Target, a bacterial response regulator: MTTATSGDRTLHILLIEDDEVDVMNVRRAFQKNHIANPLYVATNGLEGLEMLRNGAVPEGRRLVLLDLNLPKMNGIEFLRVLRADPELRTVSVVVLTTSADERDKIDAYNLNVAGYLLKPVTFINFVEVMATLNKYWTLVEMP

Starting binder, an 80-residue minibinder: SEIEKLLEQLEEILQALFAYLKALLGDDFNEEKMEELKKRNKKFFKEAEKKIIEDPSNAEEIFKKELEEYIKELRERFLQ

Backbone model:
Amino acid sequence: MTTATSGDRTLHILLIEDDEVDVMNVRRAFQKNHIANPLYVATNGLEGLEMLRNGAVPEGRRLVLLDLNLPKMNGIEFLRVLRADPELRTVSVVVLTTSADERDKIDAYNLNVAGYLLKPVTFINFVEVMATLNKYWTLVEMP
Amino acid sequence: SEIEKLLEQLEEILQALFAYLKALLGDDFNEEKMEELKKRNKKFFKEAEKKIIEDPSNAEEIFKKELEEYIKELRERFLQ
């Protein structure tokens, strides 16, 4: 029986975003704030699901940052498939929105998202929150 | 209003923070911790809202200071 749980605190973050500029802005915000969490990028919902299913995003502690306006499988379709999948239905999702209307639409579909972040201002503020949490967290201090 | 938008941002951040801590803690995030965090977020929001409404000319400074202090409290409670 293993007791080594301290090194297993890695939270893997999957960003599902098709806009290269938005992806770069997320990477820059993480870098500027010294966010050491692994960041994985999918450019559509199908790719995101595949990465969750095939282990490209390691199982365990996972958070999905989801843009709704995606090619192929859009964000609403992604959420429906995710919640219907017995292996993935509990994965935490935060939706990146451009308006309150998108939030109301998802709530009306009862798609069980963990929260919403308005781009770009609220998302940037949230990255700073992550940085404050990580400031005294062993992972950040031991690059 | 500017105050209304700031409070909406705070609420969004607290929901995302809940999601972040849930994902970070994994199996350690049990029902008891979930309910505790919900109560702490609700209490914090009401207290921060009051301070911001009472001193609107300093709303952004209050927002940043109160949130930073709250995040430190959460780290001590949940990530120690």

The site was a largely hydrophobic face of the target, formed by the helix carrying Thr122, Asn125, Phe126, Val129 and Leu133 and by neighbouring residues such as Leu11, Val94 and Leu117. The binder covered it with its first and third helices. All structures and binding outcomes here were computed predictions, and none was measured experimentally. Each mutant was compared with the baseline, the best design up to that point.

The first mutant combined Glu12→Lys and Glu68→Met. Glu12, in the binder's first helix, had rested on target Tyr116 and Thr122 and hydrogen-bonded to Thr122 and the Leu118 backbone; Glu68, in the third, had grazed Thr132. The mutant scored far below the baseline, with no reliable placement on the target. Lysine cannot accept hydrogen bonds as glutamate does, a plausible cause, although Met68 may have contributed.

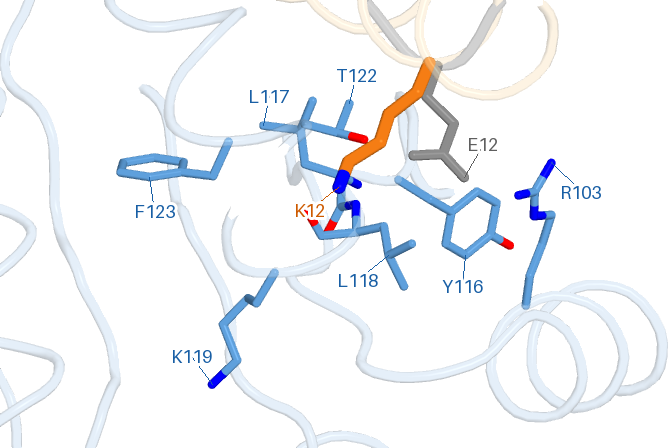
Glu12→Lys overlaid on the baseline pose near target Arg103, Tyr116, Leu118 and Thr122, with the old side chain gray, the new one orange and target residues blue. The close-ups each come from a single predicted structure, whose polar contacts are dashed; some don't hold up in repeat predictions, and the text doesn't count them.

Glu76→Lys reversed the charge of a third-helix residue that had no lasting contact with the target. It scored above the baseline and was carried forward. Lys76 made no lasting contact either, so the contacts did not explain the gain.

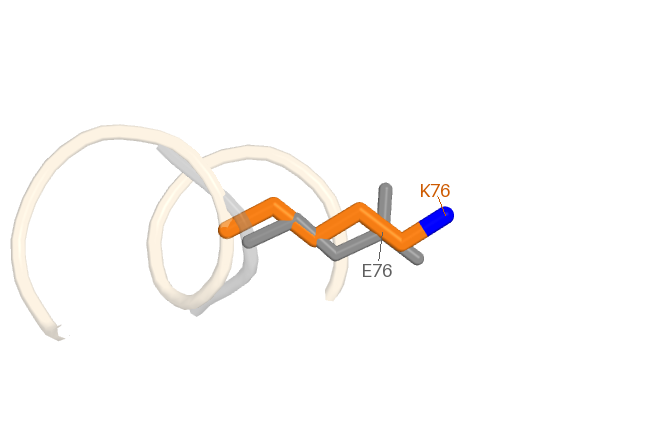
Glu76→Lys, with no target residue close enough to draw.

Glu8→Ser and Leu24→Ala both altered the first helix. Glu8 had been free of the target, while Leu24 lay against target Leu11 and Trp137 and hydrogen-bonded through its backbone to Arg61. The pair fell far below the baseline. No dependable pose emerged, perhaps because alanine was too short to cover Leu11.

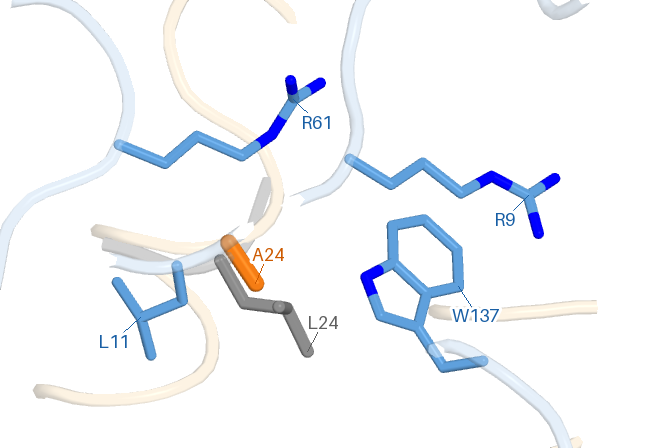
Leu24→Ala overlaid on the baseline pose near target Arg9, Leu11, Arg61 and Trp137.

Gln9→Phe came with Arg75→Glu. Binder Gln9 had touched target Thr122 and hydrogen-bonded to Asn125, while Arg75 had bonded to the Thr132 backbone and leaned on Tyr136. The score was far below the baseline. Phe9 lay against Asn125 without a hydrogen bond, Glu75 lost hold of the target, and binder Glu12 lost a salt bridge to target Arg103. Removing polar anchors at both ends of the interface probably loosened it.

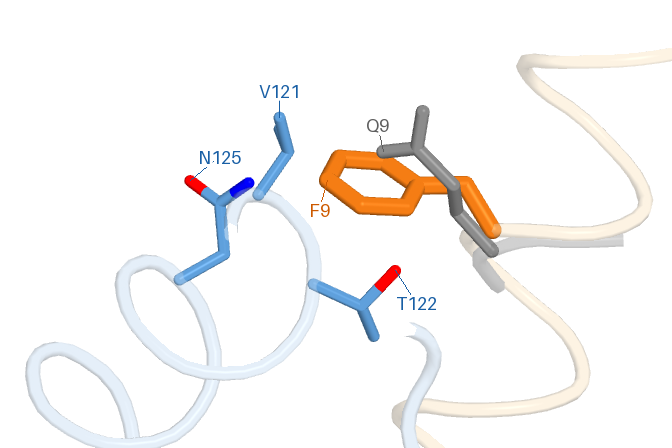
Gln9→Phe beside target Val121, Thr122 and Asn125.

Next came Glu8→Asp with Ala16→Ile. Glu8 had no steady partner, whereas Ala16 nestled among target Val94, Leu117 and Phe126. This mutant scored far below the baseline. Ile16 reached Val129 but left Val94, and the binder shifted, breaking the Gln9 hydrogen bond and the Glu12 salt bridge. The branched side chain was probably too bulky for the space alanine had filled.

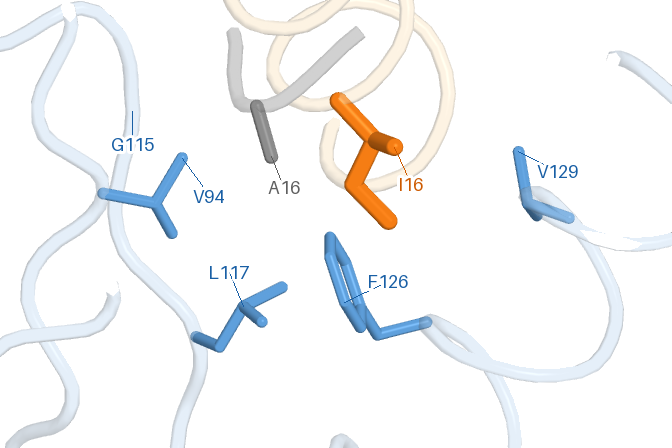
Ala16→Ile among target Val94, Leu117, Phe126 and Val129.

Glu31→Lys changed a residue in the binder's second helix that had no regular contact with the target. It landed far below the baseline, and the binder could not be placed with confidence. No interface contact accounted for this; an effect on the binder's own fold or charge was possible.

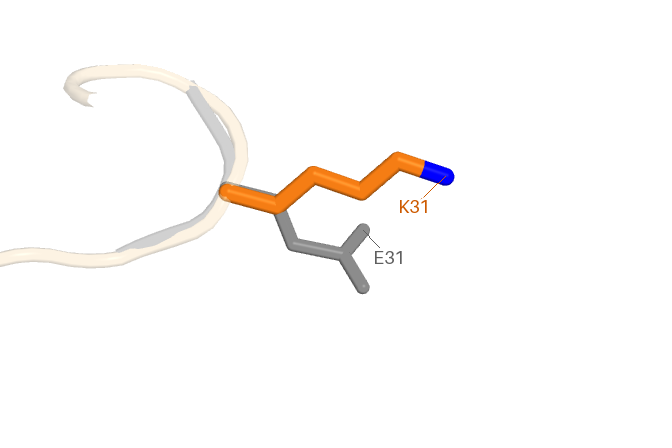
Glu31→Lys overlaid on the baseline pose, with no target residue within drawing range.

Leu17→Ile was paired with Ile71→Gln. Binder Leu17 had brushed target Phe126, Val129 and Leu133, and Ile71, in the third helix, had sat against Val129, Thr132 and Leu133. Together they scored below the baseline. Ile17 settled on Val129, while Gln71 kept Val129 and Thr132 but lost Leu133. Either change could have disturbed the hydrophobic packing.

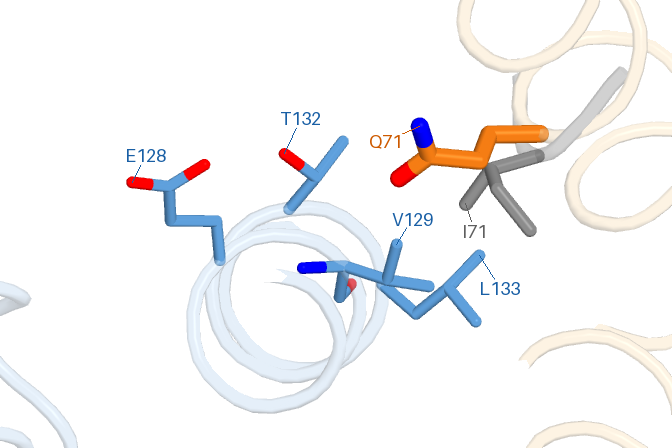
Ile71→Gln beside target Glu128, Val129, Thr132 and Leu133.

Leu17→Ile was then tried alone, replacing the same lightly touching leucine. It scored far below the baseline. Ile17 again met Val129, but binder Leu24 came off target Leu11 and binder Lys64 lost a hydrogen bond to Asn125. Branching close to the backbone may have changed how the helix sat. The larger drop suggested that Gln71 had softened the damage in the previous pair.

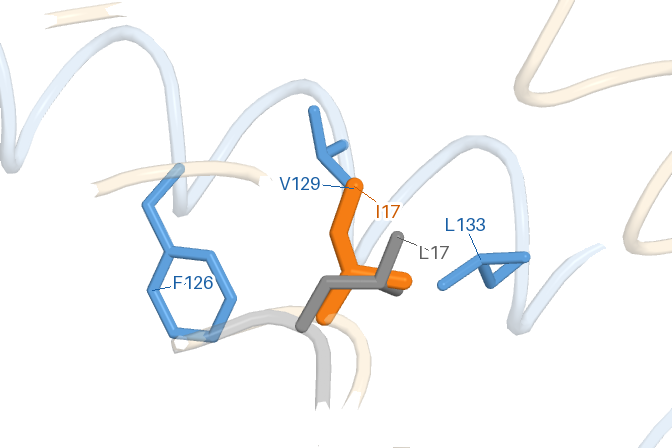
Leu17→Ile beside target Phe126, Val129 and Leu133.

Tyr20→Leu and Ala23→Gln lay a turn apart in the first helix. Tyr20 had spanned target Leu11, Phe126, Met130 and Leu133 and hydrogen-bonded to Asn134; Ala23 had faint contact with Leu11, Arg61, Arg62, Leu63 and Ser92. The result was far below the baseline, with the pose left uncertain. Leucine lacked both the broad ring and the hydroxyl, and glutamine may have been crowded, but the two effects were not separated.

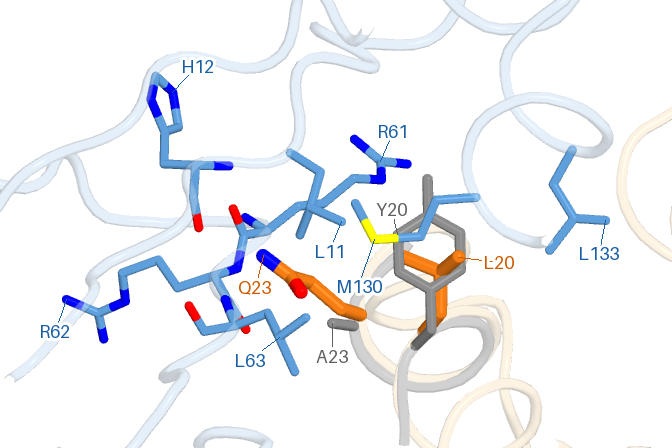
Tyr20→Leu and Ala23→Gln overlaid on the baseline pose near target Leu11, Arg61, Leu63, Met130 and Leu133.

Leu17→Asn and Leu67→Phe replaced two binder leucines facing target Val129, the first grazing it and the second pressed against it. This mutant scored far below the baseline and gave no trustworthy pose. A polar amide probably suited the greasy patch poorly, and the larger ring may not have fitted.

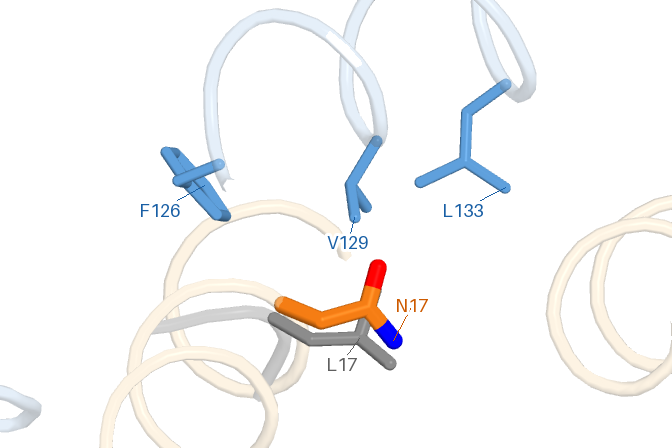
Leu17→Asn overlaid on the baseline pose near target Phe126, Val129 and Leu133.

Ile3→Val and Ile71→Ala shortened two binder side chains. Ile3 had stayed clear of the target, and Ile71 had touched Val129, Thr132 and Leu133. The pair scored above the baseline, and both mutations were kept. Ala71 retained Thr132 and Leu133, while binder Ile13 gained target Phe126 and Leu17 closed onto Val129 and Leu133, although Arg75 left Tyr136. Less bulk at 71 may have let the first helix seat more closely, but a role for Val3 was not excluded.

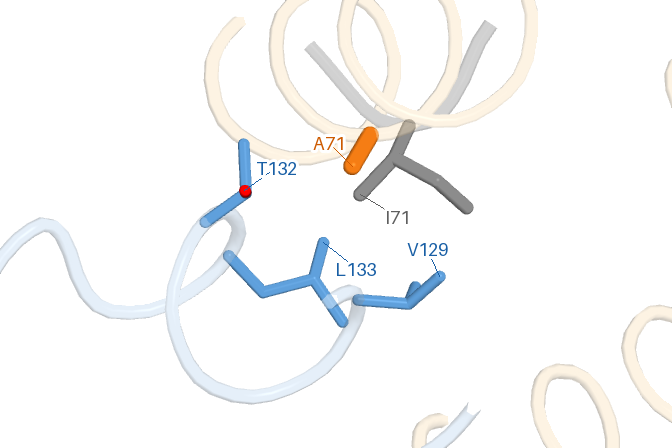
Ile71→Ala beside target Val129, Thr132 and Leu133.

Lys22→Arg altered a first-helix residue that only skimmed target Ser92. It scored about level with the baseline and was not adopted. Arg22 skimmed the same serine, so exchanging one long positive side chain for another at the rim apparently mattered little.

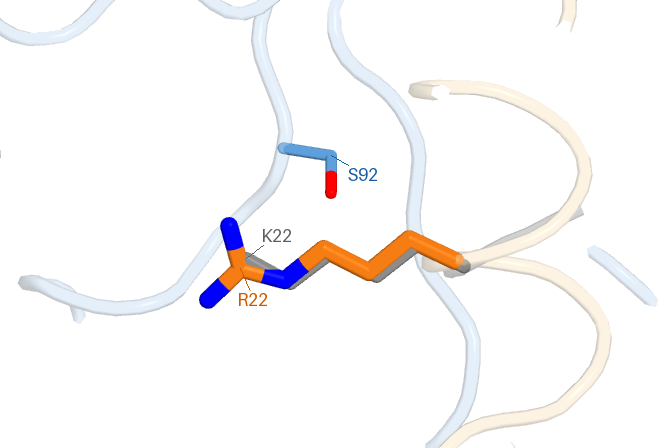
Lys22→Arg beside target Ser92.

Gln15→Asp changed a first-helix residue in light contact with target Ala114, Gly115 and Tyr116. The mutant came out far below the baseline. The binder took a different pose, in which Asp15 had no steady partner. A short, charged side chain may have been unfavourable beside that stretch of target backbone, and aspartate also tends to weaken helices.

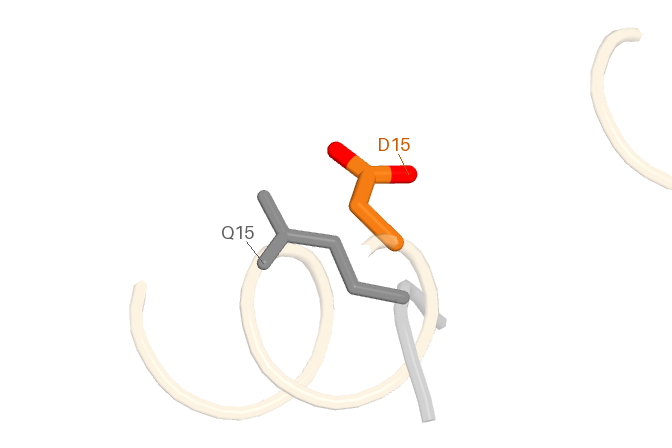
Gln15→Asp with the old binder overlaid on the new pose and no target residue near enough to draw.

Ala71→Trp put a large aromatic group where the binder's alanine had met target Thr132 and Leu133. It scored far below the baseline, and no convincing pose was found. The ring probably could not fit against the target helix, consistent with the earlier gain when this position was trimmed.

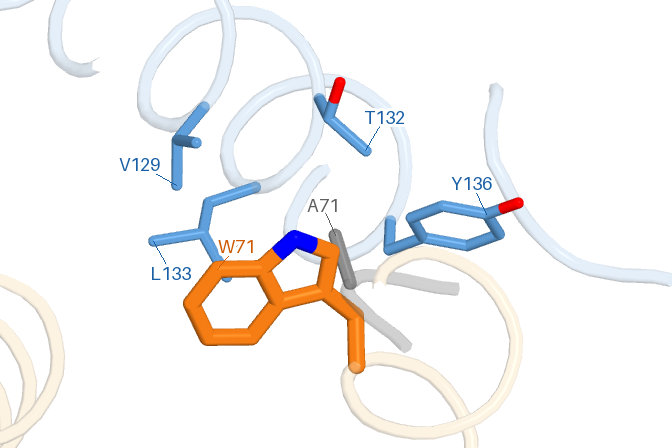
Ala71→Trp beside target Val129, Thr132, Leu133 and Tyr136.

Leu21→Met and Leu24→Gln sat toward the end of the first helix. Leu21 had made no persistent target contact, while Leu24 touched Leu11 and bonded through its backbone to Arg61. This mutant scored above the baseline and replaced it. Met21 reached target Leu133, and Gln24 kept those leucine contacts while adding a hydrogen bond to the Arg9 backbone. Flexible methionine seemed to extend the hydrophobic cover, and glutamine to suit a partly polar edge; either or both could have brought the gain.

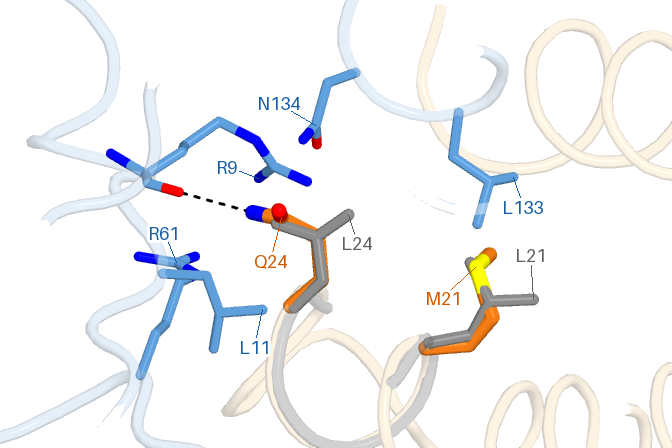
Leu24→Gln and Leu21→Met near target Arg9, Leu11, Arg61, Leu133 and Asn134.

Glu8→Asp and Gln15→Asp were then combined. Binder Glu8 had remained out of contact, and Gln15 still grazed target Ala114, Gly115 and Tyr116. The score dropped far below the baseline. Neither aspartate engaged the target, and the pose changed. This matched the behaviour of Asp15 alone, making it the likelier cause.

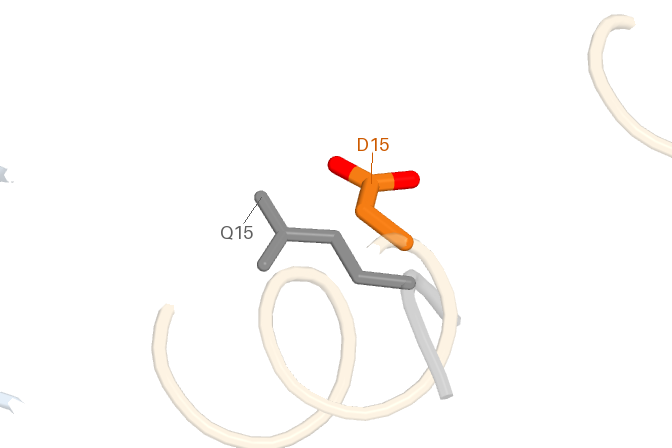
Gln15→Asp with the old binder overlaid on the new pose and no target residue in range.

Ala16→Arg was tested with Leu25→Arg. Binder Ala16 had been tucked against target Val94, Leu117 and Phe126, and Leu25 had just reached Arg61. Far below the baseline was where this pair scored, without a settled pose. As with isoleucine, position 16 probably lacked room, and arginine would also have buried a charge there. Arg25 may have been repelled by target Arg61.

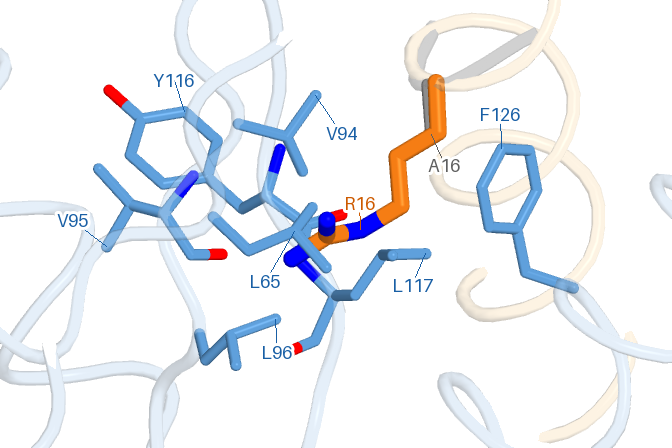
Ala16→Arg overlaid on the baseline pose near target Leu65, Val94, Leu117 and Phe126.

Asp28→Glu accompanied Glu68→Ser. Asp28, in the loop after the binder's first helix, had formed a salt bridge with target Arg9, and Glu68 had brushed Thr132. The mutant scored far below the baseline. Glu28 lost the bridge despite keeping the charge, Ser68 instead grazed Ile124, and binder Leu17 and Arg75 came off target Leu133 and Lys135, respectively. The bridge may have depended on aspartate's shorter reach, though Ser68 could also have moved the binder.

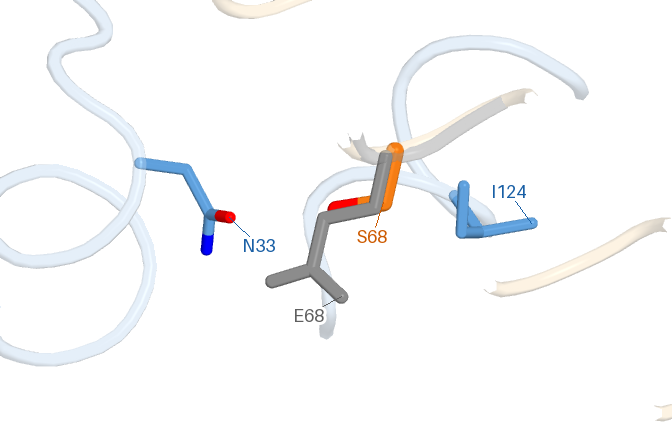
Glu68→Ser with the old binder overlaid on the new pose, near target Asn33 and Ile124.

The best design overall carried Ile3→Val, Leu21→Met, Leu24→Gln, Ile71→Ala and Glu76→Lys. It scored far above the starting binder, and its interface was predicted with confidence.

Final binder: SEVEKLLEQLEEILQALFAYMKAQLGDDFNEEKMEELKKRNKKFFKEAEKKIIEDPSNAEEIFKKELEEYAKELRKRFLQ

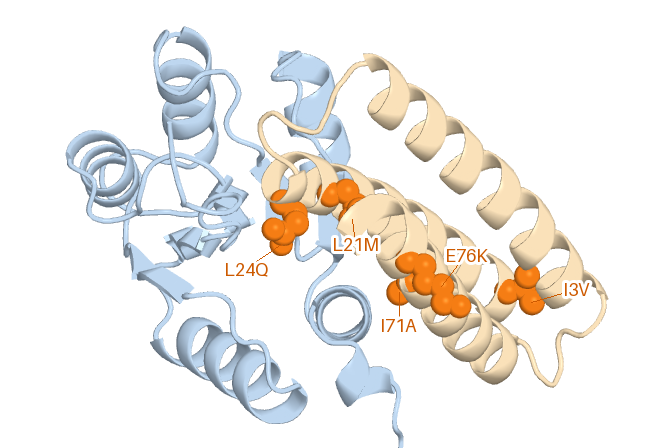
The final complex, with the target pale blue, the binder pale orange and the side chains that differ from the start as orange spheres.

For this target, the predictions favoured a close-fitting hydrophobic centre. Binder Ile13, Leu17, Tyr20, Met21, Leu67 and Leu79 covered the target's Phe126, Val129 and Leu133 surface, with Tyr20 also bonding to Asn134. Small side chains were preferred at binder position 16, facing Val94 and Leu117, and at 71, facing Thr132 and Leu133.

Around that centre, the predictions favoured polar anchors: binder Gln9 and Lys64 for target Asn125, Lys64 also for Glu128, Glu12 for Arg103 and the Leu118 backbone, Gln24 and Asp28 for Arg9, and Arg75 for the Leu133 backbone. Position 24 appeared to need enough length to reach target Leu11.

The clearest binder changes to avoid, each tested alone, were aspartate at 15, isoleucine at 17, lysine at 31 and tryptophan at 71. Bulk at 16, loss of the ring at 20 and charge reversal at 12 or 75 also looked unfavourable, although they appeared only in pairs. Positions away from the interface were not automatically neutral, since the same glutamate-to-lysine swap improved predicted binding at 76 and sharply reduced it at 31.